Client: A glutamate on a helix lies at the heart of this site on ribosomal RNA large subunit methyltransferase H, from Bacillota. How does my nanobody meet it?

The target sequence is: MKIKLITVGKLKEDYLRKGVDYYIKQLKKSYEVEVIELLDEKTPDTRSSKQEERIKSLEGERILSKVAPEDYVITLEIDGKKLDSEGFRSLMTSSLGDKKSVAFVIGGSLGISREVSKRSDYKLSFSDMTFPHQLMKLILLEQLSKARA

The starting nanobody is: QLQLQESGPGLVKPSETLSLTCTVSGGSVGDSGYAWGWIRQPPGKGLEWIGHIFYNGYAKYNPSLENRVTISVDTSKNQFSLKLSSVTAADTAVYYCARTDVQDLHPDGLNFDYRGQGTLVTVSS

This is the structural model for those sequences.
């Protein structure tokens, strides 16, 4: 199984980069792993909903340019299906065990576009709590590391 | 050196489908770093973005044309194509194929880094 990790924005904190690098190394022992970091759009000082949708749409195009037709797409969304750690392991080992390629998508600070959400095959939520998207990358990798066979 | 070359009929009858092909050399349409686009310039007017496509078949179109436009990519031939249905005299223009870096995408679709020489397509009986 190939795991494609598509994220928007750069990791700004050194501890996040080090943690992410550690778990990517661990995952590569069990999976073929491709990491794709995409450029985010600068958020303007204005908070217009039209500007936010435009930013999400541009980020969404970049995300969708990296998704292959054969990818099983999992988006991380607040309103997604909630799983505990055992449920996530079961998803990876049982439900997705026959998938050749799984793409995890983490949007930027404004979330993902409607087009990305529509492409998603599975909408995942780890918690009702709101986490920074950069921290969500680390959390996902830690959970994937535990779920490996 | 990257080159983009438009090809197709220069004359199309009203209500028919305009069909063009862009052949890419010195690069690959399979490169996920780029969007492969079509733009046009009607006589005496500015450039208009028609749409673009990525290697994976995901396409985005100008909302004013989306009901009539289809863009396709053929990575095995290193080509991408435009079909514009139900043409009228208003569709007479010079048509260009273009490449845009994914990081430089813009809503007006005109932030390309390479463009073909263009081909005039006239819609006339």

Consultant: That is target Glu61, numbering sequentially along each chain rather than by an antibody scheme. Binder His52, Tyr58 and Lys60 in CDR2 contact it, as does Leu105 in CDR3. CDR3 also reaches target Leu39, Leu58 and Arg62, while CDR1 meets Lys66. All structures and binding effects here are computed rather than measured, and may be mistaken.

Client: How does mutating binder Asp104 to Tyr alter the interaction?

Consultant: The predicted interaction is enhanced. This CDR3 aspartate has no steady partner, whereas tyrosine rests against target Leu39, probably covering a nonpolar surface that suits a carboxylate poorly. Binder Val102 gains contact with target Ser65, and binder Gln103 with Leu38, although binder Lys60 loses its salt bridge to Glu61. This mutant becomes the parent sequence, the basis for comparison.

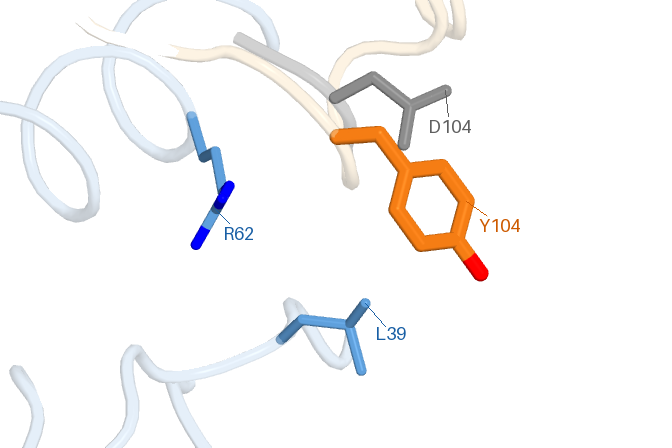
Asp104 to Tyr near target Leu39 and Arg62, with the old side chain gray, the new one orange and target residues blue. Here and below, any dashes link polar atoms that lie close in one sampled model; the description keeps to bonds found in a majority of the models.

Client: Does the Asn56 to Phe mutant bind more tightly or more loosely than the parent sequence?

Consultant: Far more loosely, by prediction. Asn56 in CDR2 hydrogen-bonds to the backbone of target Leu64 and Val67. The mutant has no reliable pose, but a phenyl ring cannot supply those bonds, which may explain the loss.

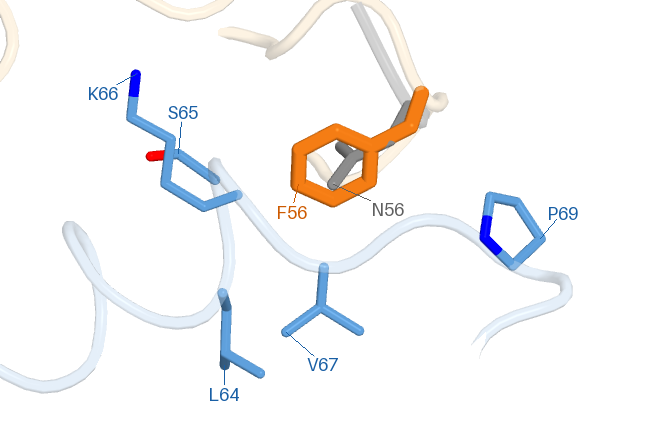
Asn56 to Phe, laid onto the parent's pose, near target Leu64, Ser65, Lys66, Val67 and Pro69.

Client: Does Lys60 to Tyr enhance binding?

Consultant: Yes, it enhances predicted binding. The lysine lies against target Glu61 and forms a salt bridge with Glu115. Tyrosine lies against both and hydrogen-bonds to Glu115, while binder Tyr58 loses its Glu61 contact. A broad ring with a polar tip seems worth more here than a positive charge. Tyr60 joins the parent sequence.

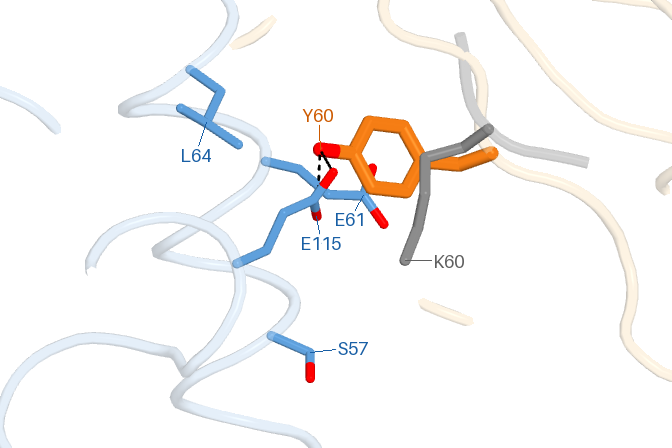
Lys60 to Tyr near target Ser57, Glu61, Leu64 and Glu115.

Client: So if I introduce Tyr60 to Arg, does binding go down?

Consultant: Yes, predicted binding drops sharply. Arginine touches target Glu61 and pairs with its charge, but the packing and hydrogen bond with Glu115 disappear. Pairing with one glutamate apparently cannot replace spanning both.

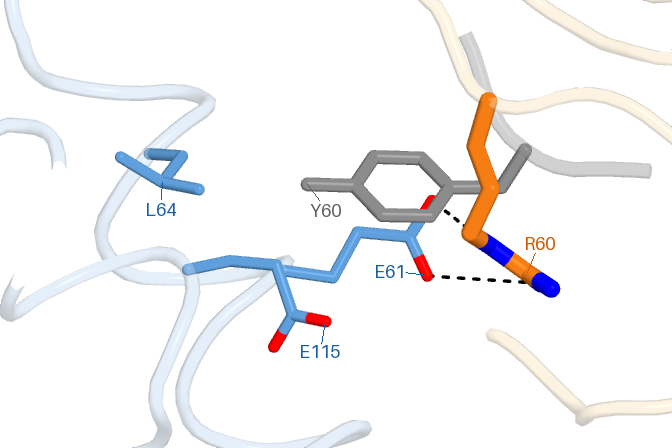
Tyr60 to Arg near target Glu61, Leu64 and Glu115.

Client: Before I order Tyr55 to Lys, does it hurt binding?

Consultant: Yes, binding is expected to suffer badly. This CDR2 tyrosine only grazes target Ser65, Val67 and Ala68, and the mutant cannot be placed with confidence. Such light contacts do not explain so large a loss.

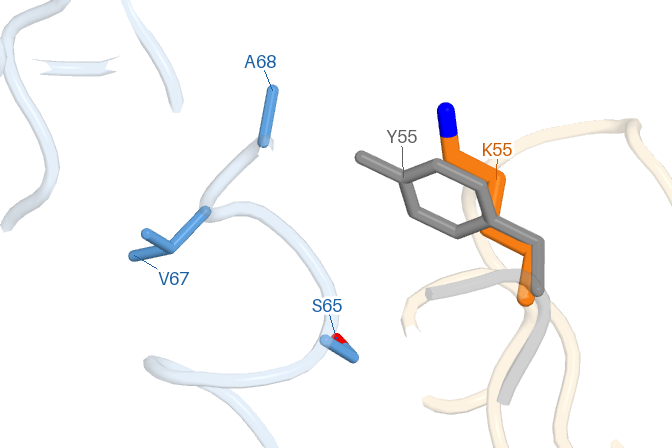
Tyr55 to Lys, laid onto the parent's pose, near target Ser65, Val67 and Ala68.

Client: What does Gln103 to Tyr do to the interaction?

Consultant: The modelled interaction is greatly diminished. Gln103 in CDR3 hydrogen-bonds to the backbone of target Glu37 and Leu39, nestles against Leu38 and Leu39, and bonds to Arg62 through its own backbone. The mutant's placement is uncertain, but a bulky ring probably cannot reproduce the fit of a slender amide.

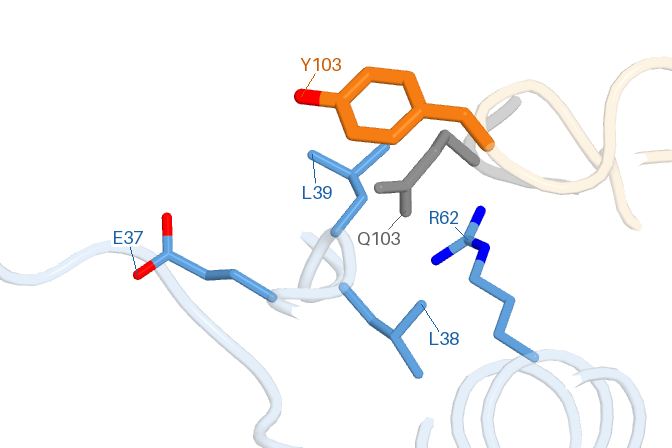
Gln103 to Tyr near target Glu37, Leu38, Leu39 and Arg62.

Client: With Gln103 to Asp and Leu105 to Glu together, is binding tighter or looser?

Consultant: Much looser in the prediction, with no dependable pose. Aspartate is shorter than glutamine and lacks its hydrogen-bond donor for the target backbone. Binder Leu105 bonds to target Arg62 through its backbone, and a glutamate there might be repelled by target Glu61. Neither mutation can be blamed alone.

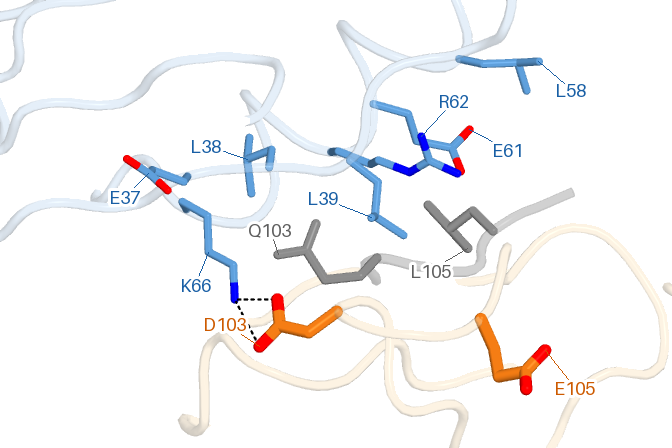
Gln103 to Asp and Leu105 to Glu near target Glu37, Leu39, Leu58, Glu61 and Arg62.

Client: Does Phe54 to Pro improve binding?

Consultant: No, it greatly reduces predicted binding. The CDR2 phenylalanine leans on Glu61 and Ser65 of the target helix. Proline removes that aromatic surface and may distort the loop, though there is no trustworthy pose to confirm it.

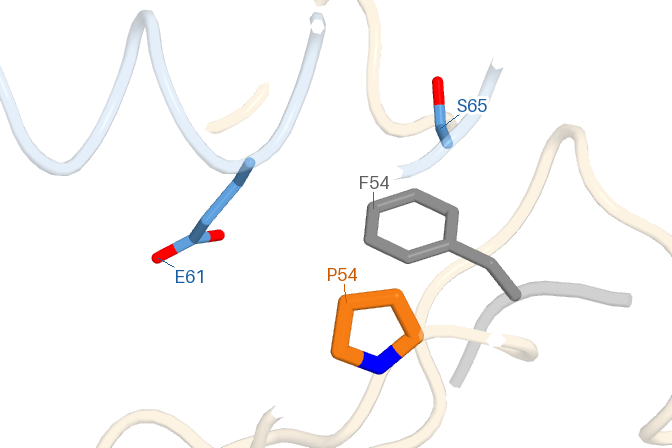
Phe54 to Pro near target Glu61 and Ser65.

Client: If I introduce Asn56 to Ile, does binding fall?

Consultant: Yes, computed binding falls steeply, and the mutant's position is unresolved. Isoleucine is close to asparagine in size, but its side chain cannot hydrogen-bond to the backbone of target Leu64 and Val67. That suggests polarity matters here, beyond bulk.

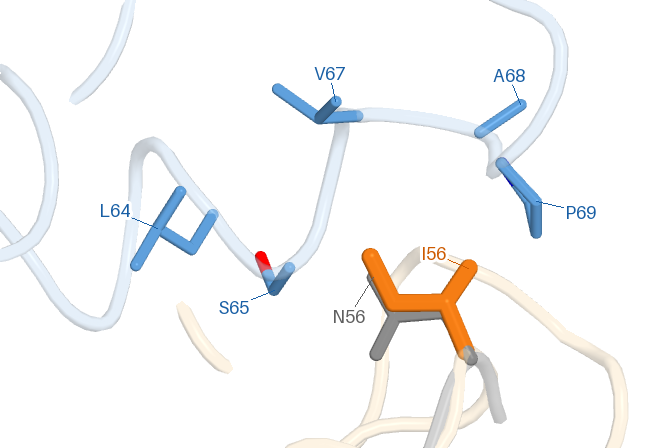
Asn56 to Ile, laid onto the parent's pose, near target Leu64, Ser65, Val67, Ala68 and Pro69.

Client: Before Tyr60 to Ser goes on the order sheet, does it hurt binding?

Consultant: Yes, predicted binding suffers greatly. Serine hydrogen-bonds to target Glu61 but seems too short to reach Glu115, and the ring's packing is gone. Binder Asn56 gains contact with target Pro69, yet binder Gln103 loses its bond to the Glu37 backbone, and Tyr104 comes off target Leu39.

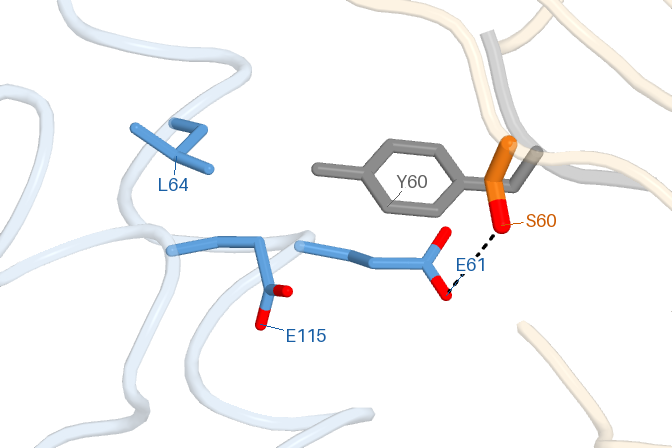
Tyr60 to Ser near target Glu61, Leu64 and Glu115.

Client: How do Gly33 to Gln and His106 to Ser together alter the interaction?

Consultant: The predicted interaction is enhanced. Both before and after, position 33 in CDR1 only brushes target Lys66, and position 106 in CDR3 only brushes Leu58. The contacts do not explain the gain, and neither mutation can take sole credit. Both enter the parent sequence.

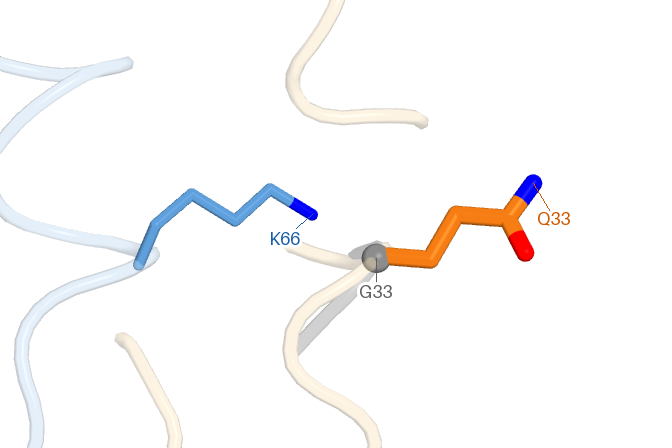
Gly33 to Gln near target Lys66.

Client: Does the Leu105 to Thr mutant bind more tightly or more loosely than that parent sequence?

Consultant: More loosely, as modelled. The backbone hydrogen bond to target Arg62 survives, so the contacts offer no clear cause. Threonine's smaller, branched side chain may support the loop less well.

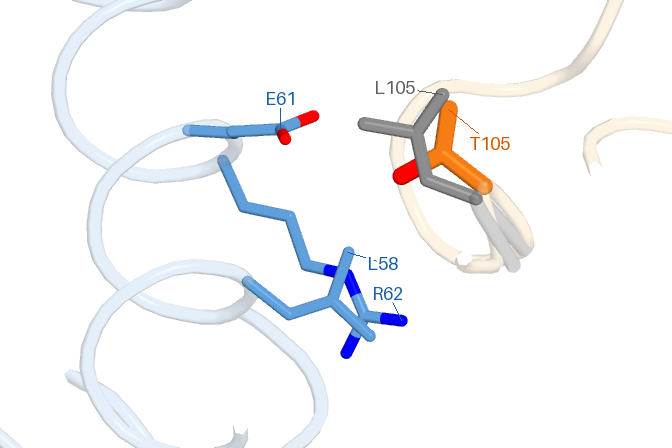
Leu105 to Thr near target Leu58, Glu61 and Arg62.

Client: Does Ser32 to Tyr strengthen binding?

Consultant: No, it reduces predicted binding. This CDR1 position keeps its backbone bond to target Lys66, while tyrosine adds packing on Lys66 and a hydrogen bond to target Glu34. Binder Pro107 also gains a backbone bond to target Arg54. The loss is unexplained, and shows that added contacts need not make a better design.

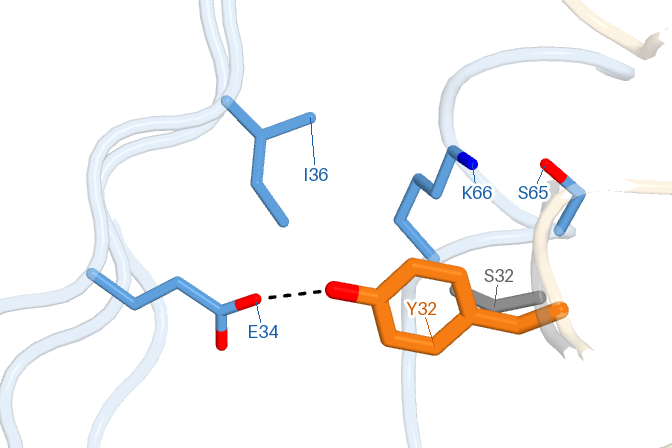
Ser32 to Tyr near target Glu34, Ile36, Ser65 and Lys66.

Client: So with Asn56 to Ser, does binding go down?

Consultant: Yes, it is predicted to drop a long way. Serine touches target Pro69 but loses the bonds to the Leu64 and Val67 backbone. Polarity alone seems insufficient, so the amide's reach and geometry probably matter too.

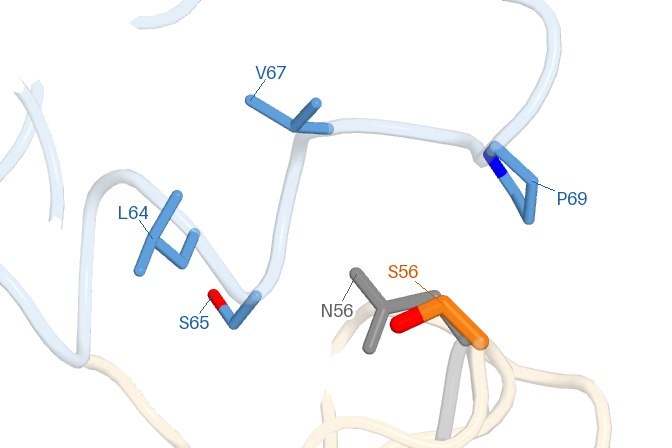
Asn56 to Ser near target Leu64, Ser65, Val67 and Pro69.

Client: Before I order Tyr60 to Arg on the parent sequence carrying Gln33 and Ser106, does it hurt binding?

Consultant: Yes, predicted binding suffers heavily here too. Arginine forms a salt bridge with target Glu61 and gives up tyrosine's hold on Glu115. A new contact between binder Pro107 and target Arg54 apparently does not compensate.

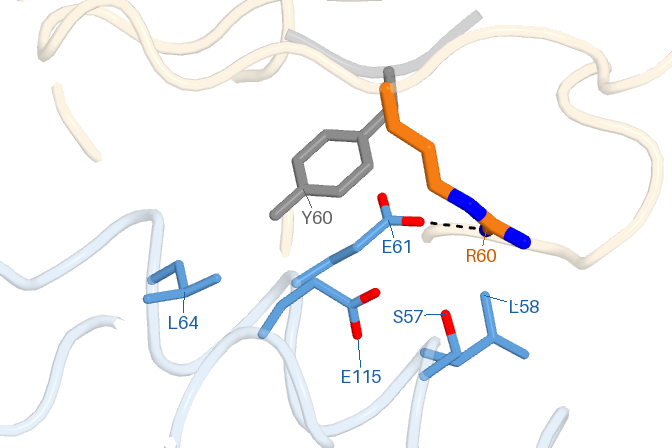
Tyr60 to Arg near target Ser57, Leu58, Glu61, Leu64 and Glu115.

Client: How do Asn56 to Met and Pro107 to Gly together change the interaction?

Consultant: The computed interaction is greatly diminished, and no convincing pose emerges. Methionine lacks the amide that bonds to target Leu64 and Val67. Glycine removes the ring resting on target Leu58 and may loosen CDR3. Their shares of the loss cannot be separated.

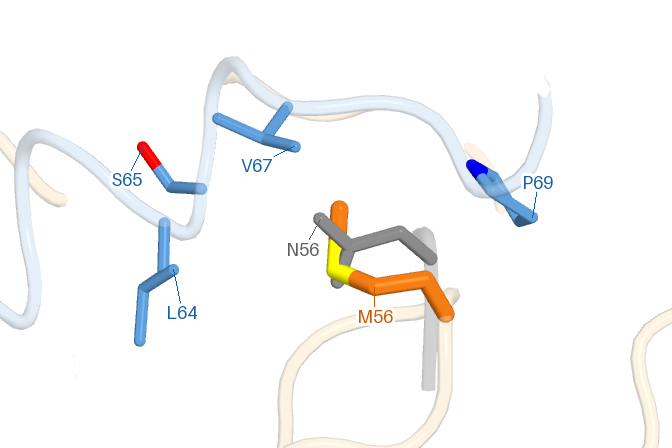
Asn56 to Met near target Leu64, Ser65, Val67 and Pro69.

Client: Which design comes out best overall?

Consultant: The one combining Gly33 to Gln, Lys60 to Tyr, Asp104 to Tyr and His106 to Ser. It is predicted to bind far better than the start, with a confidently modelled interface.

Its sequence is: QLQLQESGPGLVKPSETLSLTCTVSGGSVGDSQYAWGWIRQPPGKGLEWIGHIFYNGYAYYNPSLENRVTISVDTSKNQFSLKLSSVTAADTAVYYCARTDVQYLSPDGLNFDYRGQGTLVTVSS

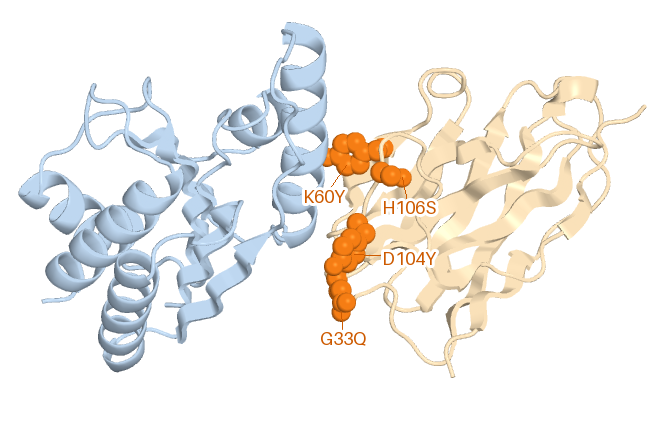
The whole final complex, with the target pale blue, the binder pale orange and side chains that differ from the start as orange spheres.

Client: What does this target want from a binder?

Consultant: The predictions favor amides that reach the target backbone: binder Asn56 for Leu64 and Val67, and binder Gln103 for Glu37 and Leu39. Around them they favor aromatic binder residues: Phe54 on target Glu61 and Ser65, Tyr60 across Glu61 and Glu115, and Tyr104 on Leu39. Binder Tyr55 is also worth keeping, and in the final model it hydrogen-bonds to the backbone of target Val67 and Ala68.

The CDR3 backbone holds target Arg62, with Leu preferred to Thr at binder position 105, and binder Pro107 rests on Leu58. Binder Gln33 and Ser106 are favored as a pair. The predictions argue against replacing the amides at 56 and 103, enlarging Ser32 to Tyr, shrinking Tyr60 to Ser, or putting a positive charge at 60 merely because the target there is acidic.